A phenylalanine on a strand of the target, hydroxymyristoyl-ACP dehydratase from Actinomycetes, lay where both ends of a 79-residue minibinder met. The structures and binding effects described here, however reasonable, were computed rather than measured.

Target sequence: MFDALERAPHSEPVAGGTRVTVRLPVTRAAAQMVGHYPGFPIMPGVLLLDTVRQAAAAAVGTDLALAGIGRARFTRPLLPGDELHLSLLISPAKDGRVAVRAAATRADGLAAAQLSVTLQEVADA

Starting binder: GPLDLFPYSYNNEKKPIKLGGARQADLGKIFRHVNEYKAEVAKGKDVEKALNKAVKKIKKIVPHLNKKQLVKLVKIFEQ

That residue, Phe74, belonged to a target stretch beginning at Leu66 that formed backbone hydrogen bonds with the binder's strand and following loop. The binder's first and third helices covered nearby nonpolar side chains. This design was the initial baseline.

Round 1 tested Phe6Tyr+Phe31Leu. Binder Phe6 had rested on target Ile42 and Phe74 through Pro77, and Phe31 on target Met33 and Val46. Predicted affinity fell sharply. No reliable complex emerged, so neither the added hydroxyl nor the lost ring could be singled out.

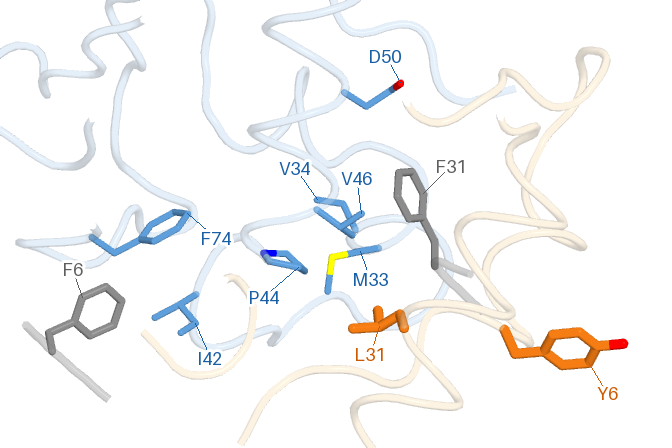
Phe31Leu and Phe6Tyr (old side chains gray, new orange), with target residues including Met33, Ile42, Val46 and Phe74 in blue. Dashes in these pictures mark polar contacts in a single prediction; the text follows the consensus of the predictions, so the two can differ.

Round 2 introduced Leu3Tyr+Glu13Asp+Leu19Tyr+Leu73Glu. The three leucines had respectively met target Pro77, Leu66 and, marginally, Ile69, while Glu13 hydrogen-bonded to target Ser116. The calculation strongly disfavored the variant. Its placement was uncertain, though a charge near target Ile69 may have contributed.

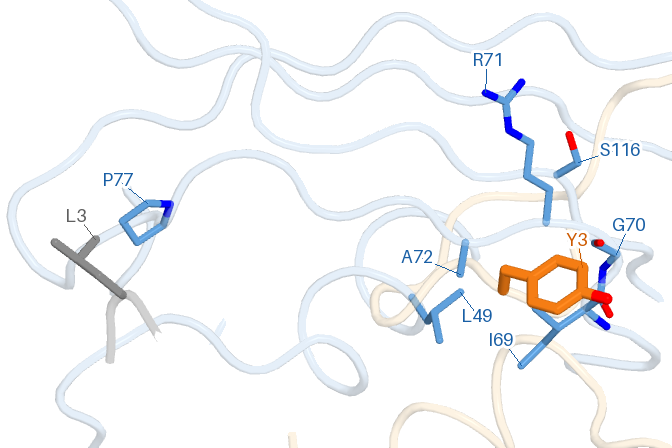
Leu3Tyr overlaid on the earlier pose, with target residues including Pro77.

In round 3, Pro16Phe+Phe77Leu replaced a loop proline grazing target Ile69 and Gly70 and a third-helix ring seated on target Val46 and Leu49. The design was predicted to bind far worse. It lacked a dependable pose; leucine perhaps underfilled the ring's nonpolar site.

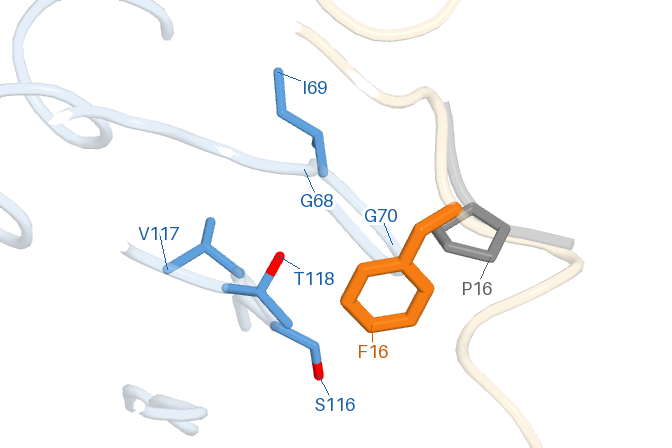
Pro16Phe beside target Gly68, Ile69 and Gly70.

Round 4, Pro7Asp+Phe77Arg, altered the same ring and a proline skimming target Phe74 and Thr75. The pair was predicted to be highly damaging. Contacts could not be assigned, but arginine plausibly suited the hydrophobic patch poorly.

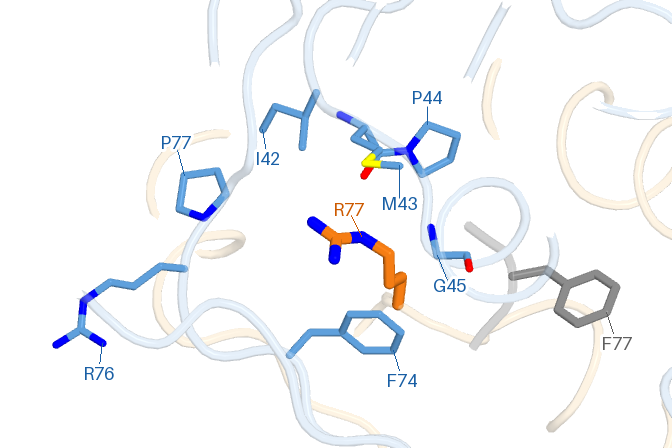
Phe77Arg on the earlier pose, with target Pro44, Gly45 and Phe74.

Round 5 combined Pro7Asp+Ser9Asn+Leu19Lys+Glu78Ile. Binder Ser9 had leaned on target Arg73 and Leu19 on target Leu66 and Ala67; Glu78 had no stable partner. Predicted affinity dropped steeply. The binding mode was unresolved, with the loss of leucine packing one possible cause.

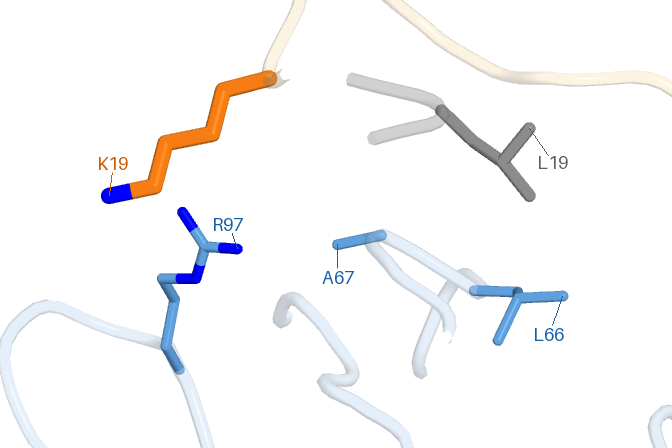
Leu19Lys on the earlier pose, with target Leu66, Ala67 and Arg97.

Round 6 made Glu13Asp+Leu27Pro+Ile76Thr+Gln79Lys. Binder Leu27 had touched target Leu66, Ile76 had covered target Ile69, Ala72 and Phe74, and the terminal Gln79 also met that phenylalanine. The set was predicted to diminish binding greatly. No credible pose remained, possibly because proline disturbed the first helix or threonine weakened nonpolar packing.

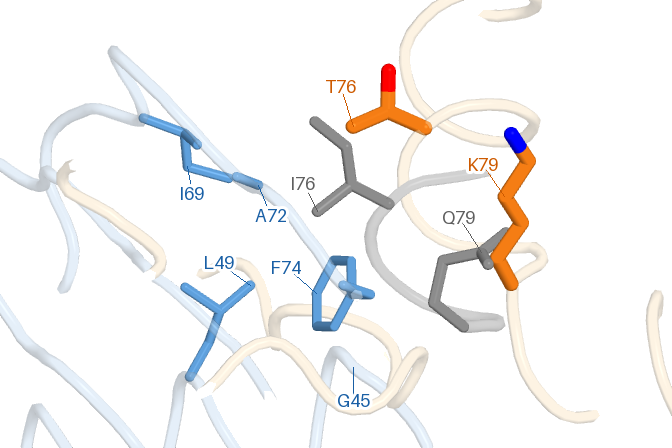
Ile76Thr and Gln79Lys on the earlier pose, with target Ile69, Ala72 and Phe74.

Round 7 tested Ser9Asp+Asn11Asp+Asn12Asp+Gln79Ile. The old residues had contacted target Arg73, Arg71, the Gly70 backbone and Phe74, respectively. Predicted affinity rose, and all four substitutions entered the baseline. On the binder strand, Asp9 and Asp11 formed salt bridges with target Arg71, while Asp12 kept its backbone bond. Binder Ile79 stayed on target Phe74 and added backbone hydrogen bonds to target His36 and Gly45. Charge complementarity and a better-seated terminus may both have helped.

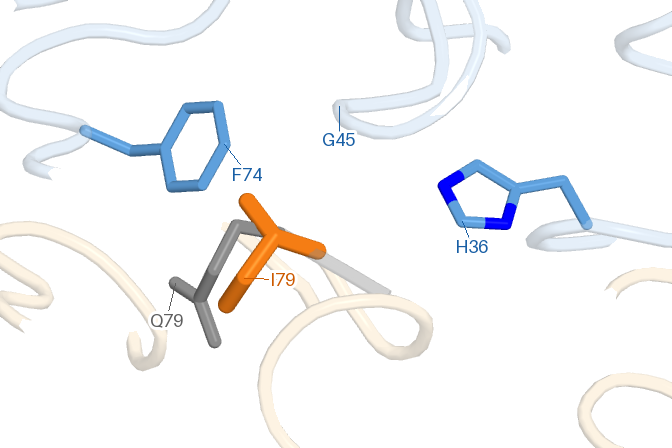
Gln79Ile with target His36, Gly45 and Phe74.

In round 8, Leu19Lys+Glu78Asp changed a leucine now lying against target Leu66 and Ile69 and a glutamate whose backbone bonded to target Tyr37. The variant was predicted to bind much worse. It could not be placed reliably; as in round 5, lysine may have been too polar for position 19.

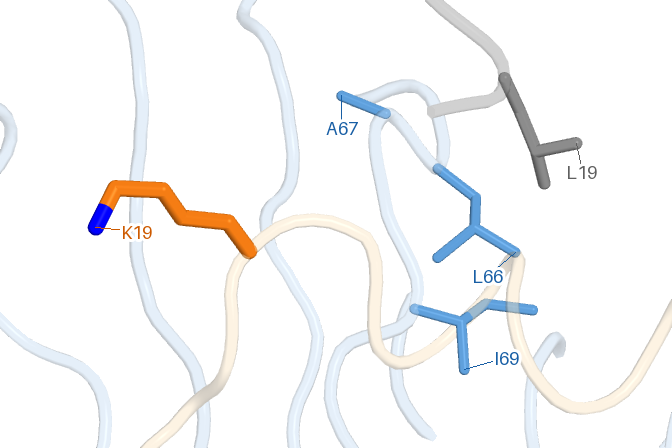
Leu19Lys on the earlier pose, with target Leu66, Ala67 and Ile69.

Round 9, Asp11Gln+Leu19Ala+Glu78Gln+Ile79Arg, revisited both positions along with the residues bridging to target Arg71 and covering target Phe74. It was heavily disfavored by the calculation. No trustworthy structure resulted, although losing an acid and two bulky nonpolar side chains was plausibly costly.

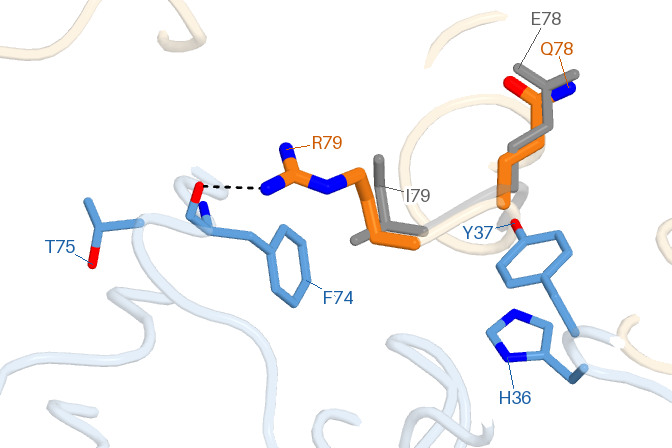
Ile79Arg and Glu78Gln with target His36, Tyr37 and Phe74.

Round 10 applied Glu78Asp+Ile79Leu to the terminal residues bonded to target His36, Tyr37 and Gly45. Predicted affinity fell substantially. Binder Asp78 bonded to target His36 and Tyr37, but Leu79 kept only its packing on target Phe74, and Glu13 lost its backbone bond to target Gly70. Even conservative changes apparently could unseat the terminus.

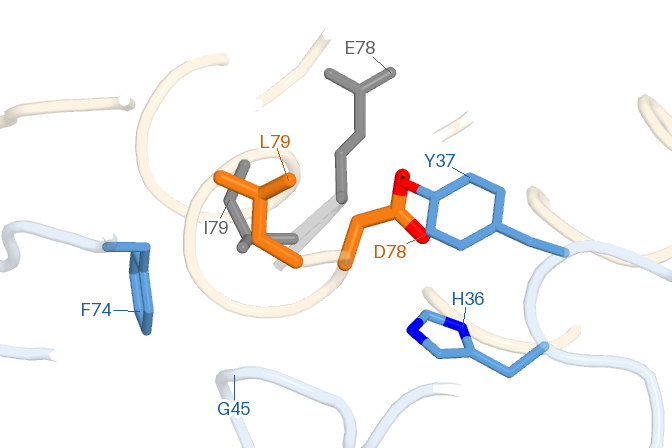
Ile79Leu and Glu78Asp with target His36, Tyr37, Gly45 and Phe74.

Round 11 introduced Pro2Phe+Tyr10Trp+Leu27Val+Ile79Tyr, at positions whose target partners included Phe40, Ile69, Met1 and Phe74, respectively. The combination was predicted to be very damaging. The new rings at 2 and 79 reached target Ile42, but binder Trp10 lost its packing, Val27 left target Met1, and Tyr79 lacked the bond to target Gly45. The larger rings may have displaced existing contacts.

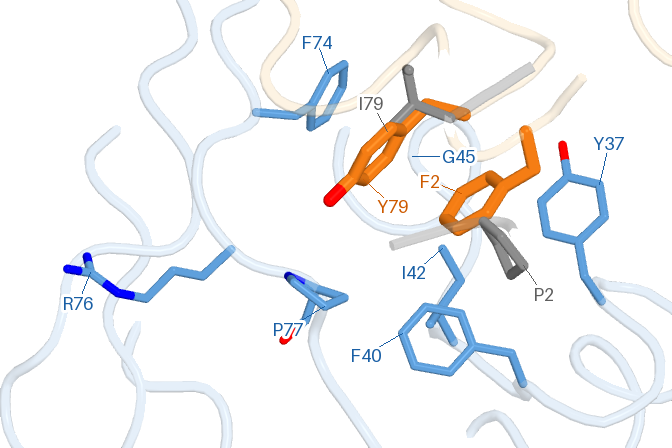
Ile79Tyr and Pro2Phe with target Tyr37, Phe40, Ile42 and Phe74.

In round 12, Asp9Met+Ile17Val replaced an acid paired with target Arg71 and a loop residue backbone-bonded to target Ile69. Far worse binding was predicted. The pose was indeterminate, leaving the missing salt bridge only a suspected cause.

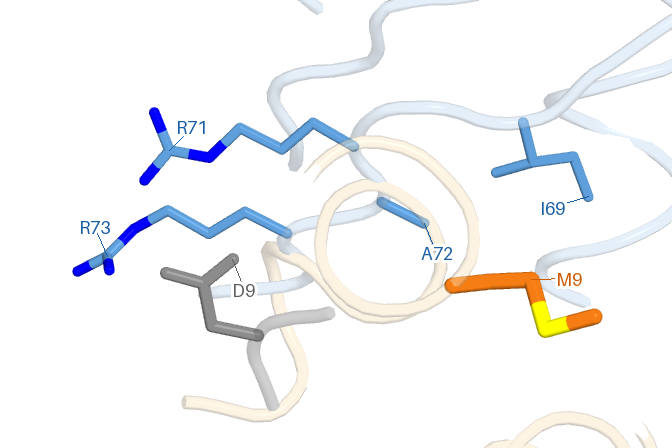
Asp9Met on the earlier pose, with target Arg71 and Arg73.

Round 13 tested Glu13Asp+Leu73Met. The glutamate had engaged target Gly70, Ser116 and, through a salt bridge, Arg101; the leucine only brushed target Ile69. Predicted affinity fell. Neither new residue held a lasting contact, suggesting that aspartate was too short to reach the glutamate's partners.

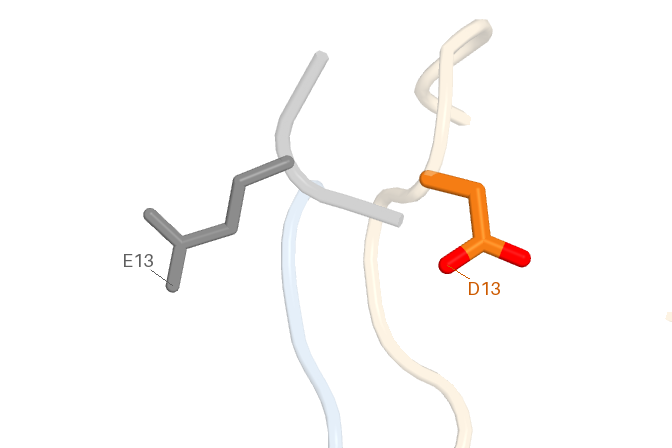
Glu13Asp with the old binder laid onto the new pose and no target residue near enough to draw.

Round 14 made Pro2Val+Leu3Trp+Asp9Leu+Tyr10Phe. The first two positions had shared target Phe40, while Asp9 paired with target Arg71 and Tyr10 lay over target Ile69 and Gly70. The set was predicted to diminish binding severely. No convincing complex was available to explain this, though the acid at position 9 was again absent.

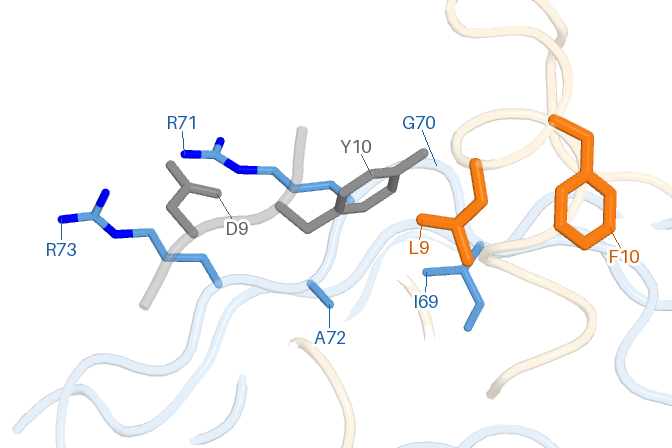
Tyr10Phe and Asp9Leu on the earlier pose, with target Ile69 through Arg73.

In round 15, Ala22Leu+Glu78Met changed a loop alanine without a steady partner and the glutamate backbone-bonded to target Tyr37. The pair was predicted to be advantageous and joined the baseline. Binder Met78 kept that bond, Leu22 gained a backbone bond to target Leu66, and Leu27 met target Asp50, although Lys38 lost a bond to the target His36 backbone. Longer backbone pairing may have explained the gain.

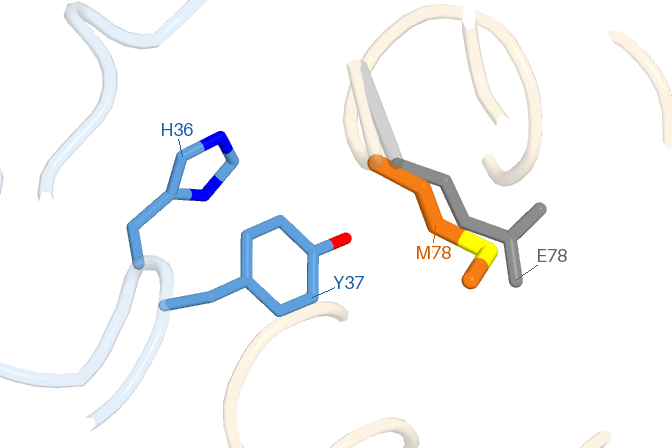
Glu78Met with target His36 and Tyr37.

Round 16, Phe6Met+Leu22Gln+Ile76Tyr+Met78Gly, altered both new residues, the ring spanning target Ile42 and Phe74 through Pro77, and the isoleucine on target Ile69 and Ala72. The calculation strongly disfavored it. Backbone bonds at binder positions 22 and 78 survived, but Met6 reached only target Arg76 and Pro77, and Tyr76 merely grazed target Phe74. Lost hydrophobic packing was the likely cost.

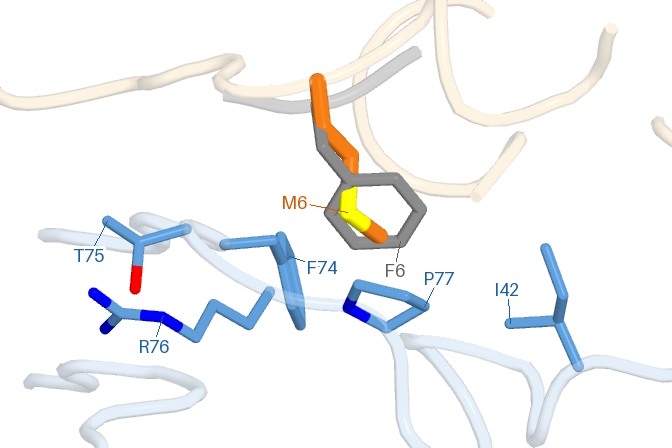
Phe6Met with target Ile42 and Phe74 through Pro77.

Round 17 tested Ile17Met+Phe31Trp. The isoleucine had bonded to the target Ile69 backbone, and the phenylalanine now rested on target His36, Pro44 and Val46. The pair was predicted to boost binding and was retained. Binder Trp31 kept those contacts, reached target Met1 and hydrogen-bonded to target Gln32, presumably through its indole NH. Binder Met17 kept its backbone bond while neighboring Pro16 and Leu19 gained packing, so either substitution could have contributed.

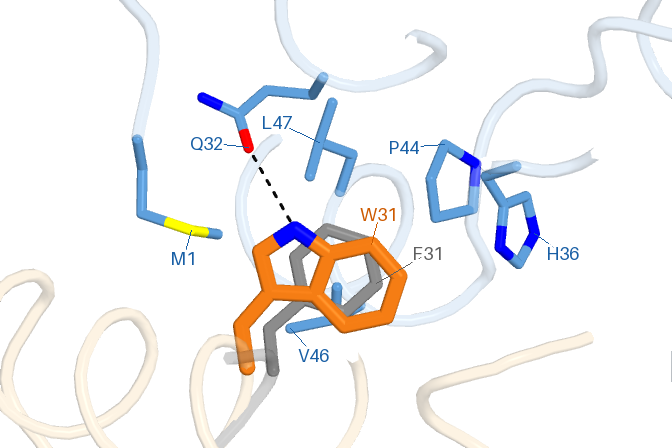
Phe31Trp with target Met1, Gln32, His36, Pro44 and Val46.

The round 17 design was the best overall and was predicted to bind far better than the start, with a confidently modelled interface. It carried Ser9Asp+Asn11Asp+Asn12Asp+Ile17Met+Ala22Leu+Phe31Trp+Glu78Met+Gln79Ile.

Final binder: GPLDLFPYDYDDEKKPMKLGGLRQADLGKIWRHVNEYKAEVAKGKDVEKALNKAVKKIKKIVPHLNKKQLVKLVKIFMI

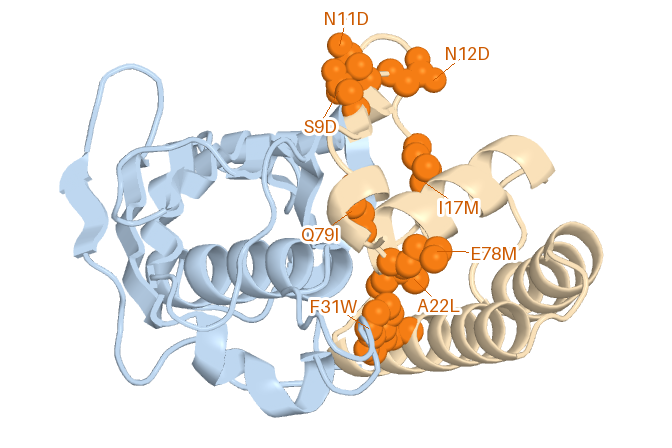
The final complex, with the target pale blue, the binder pale orange and side chains differing from the start as orange spheres.

Overall, the predictions favored a binder whose residues 8 to 22 made backbone hydrogen bonds along target Leu66 to Phe74, with acids at 9 and 11 facing target Arg71 and glutamate rather than aspartate at 13. Around this pairing they favored fitted nonpolar side chains: Phe6 on target Ile42 and Phe74, Leu19 on target Leu66 and Ile69, Ile76 on target Ile69 and Ala72, and Phe77 on target Val46 and Leu49. Tryptophan at binder position 31 offered both packing and a hydrogen bond, and a Met78 and Ile79 terminus presented its backbone to target His36 and Tyr37.

Disfavored designs removed the strand acids, put charge at binder positions 19, 77 or 79, shrank the rings at 6, 31 or 77, placed tyrosine at 76 or 79, or introduced proline into the first helix. Because substitutions always came in groups, each single-position preference remained an inference.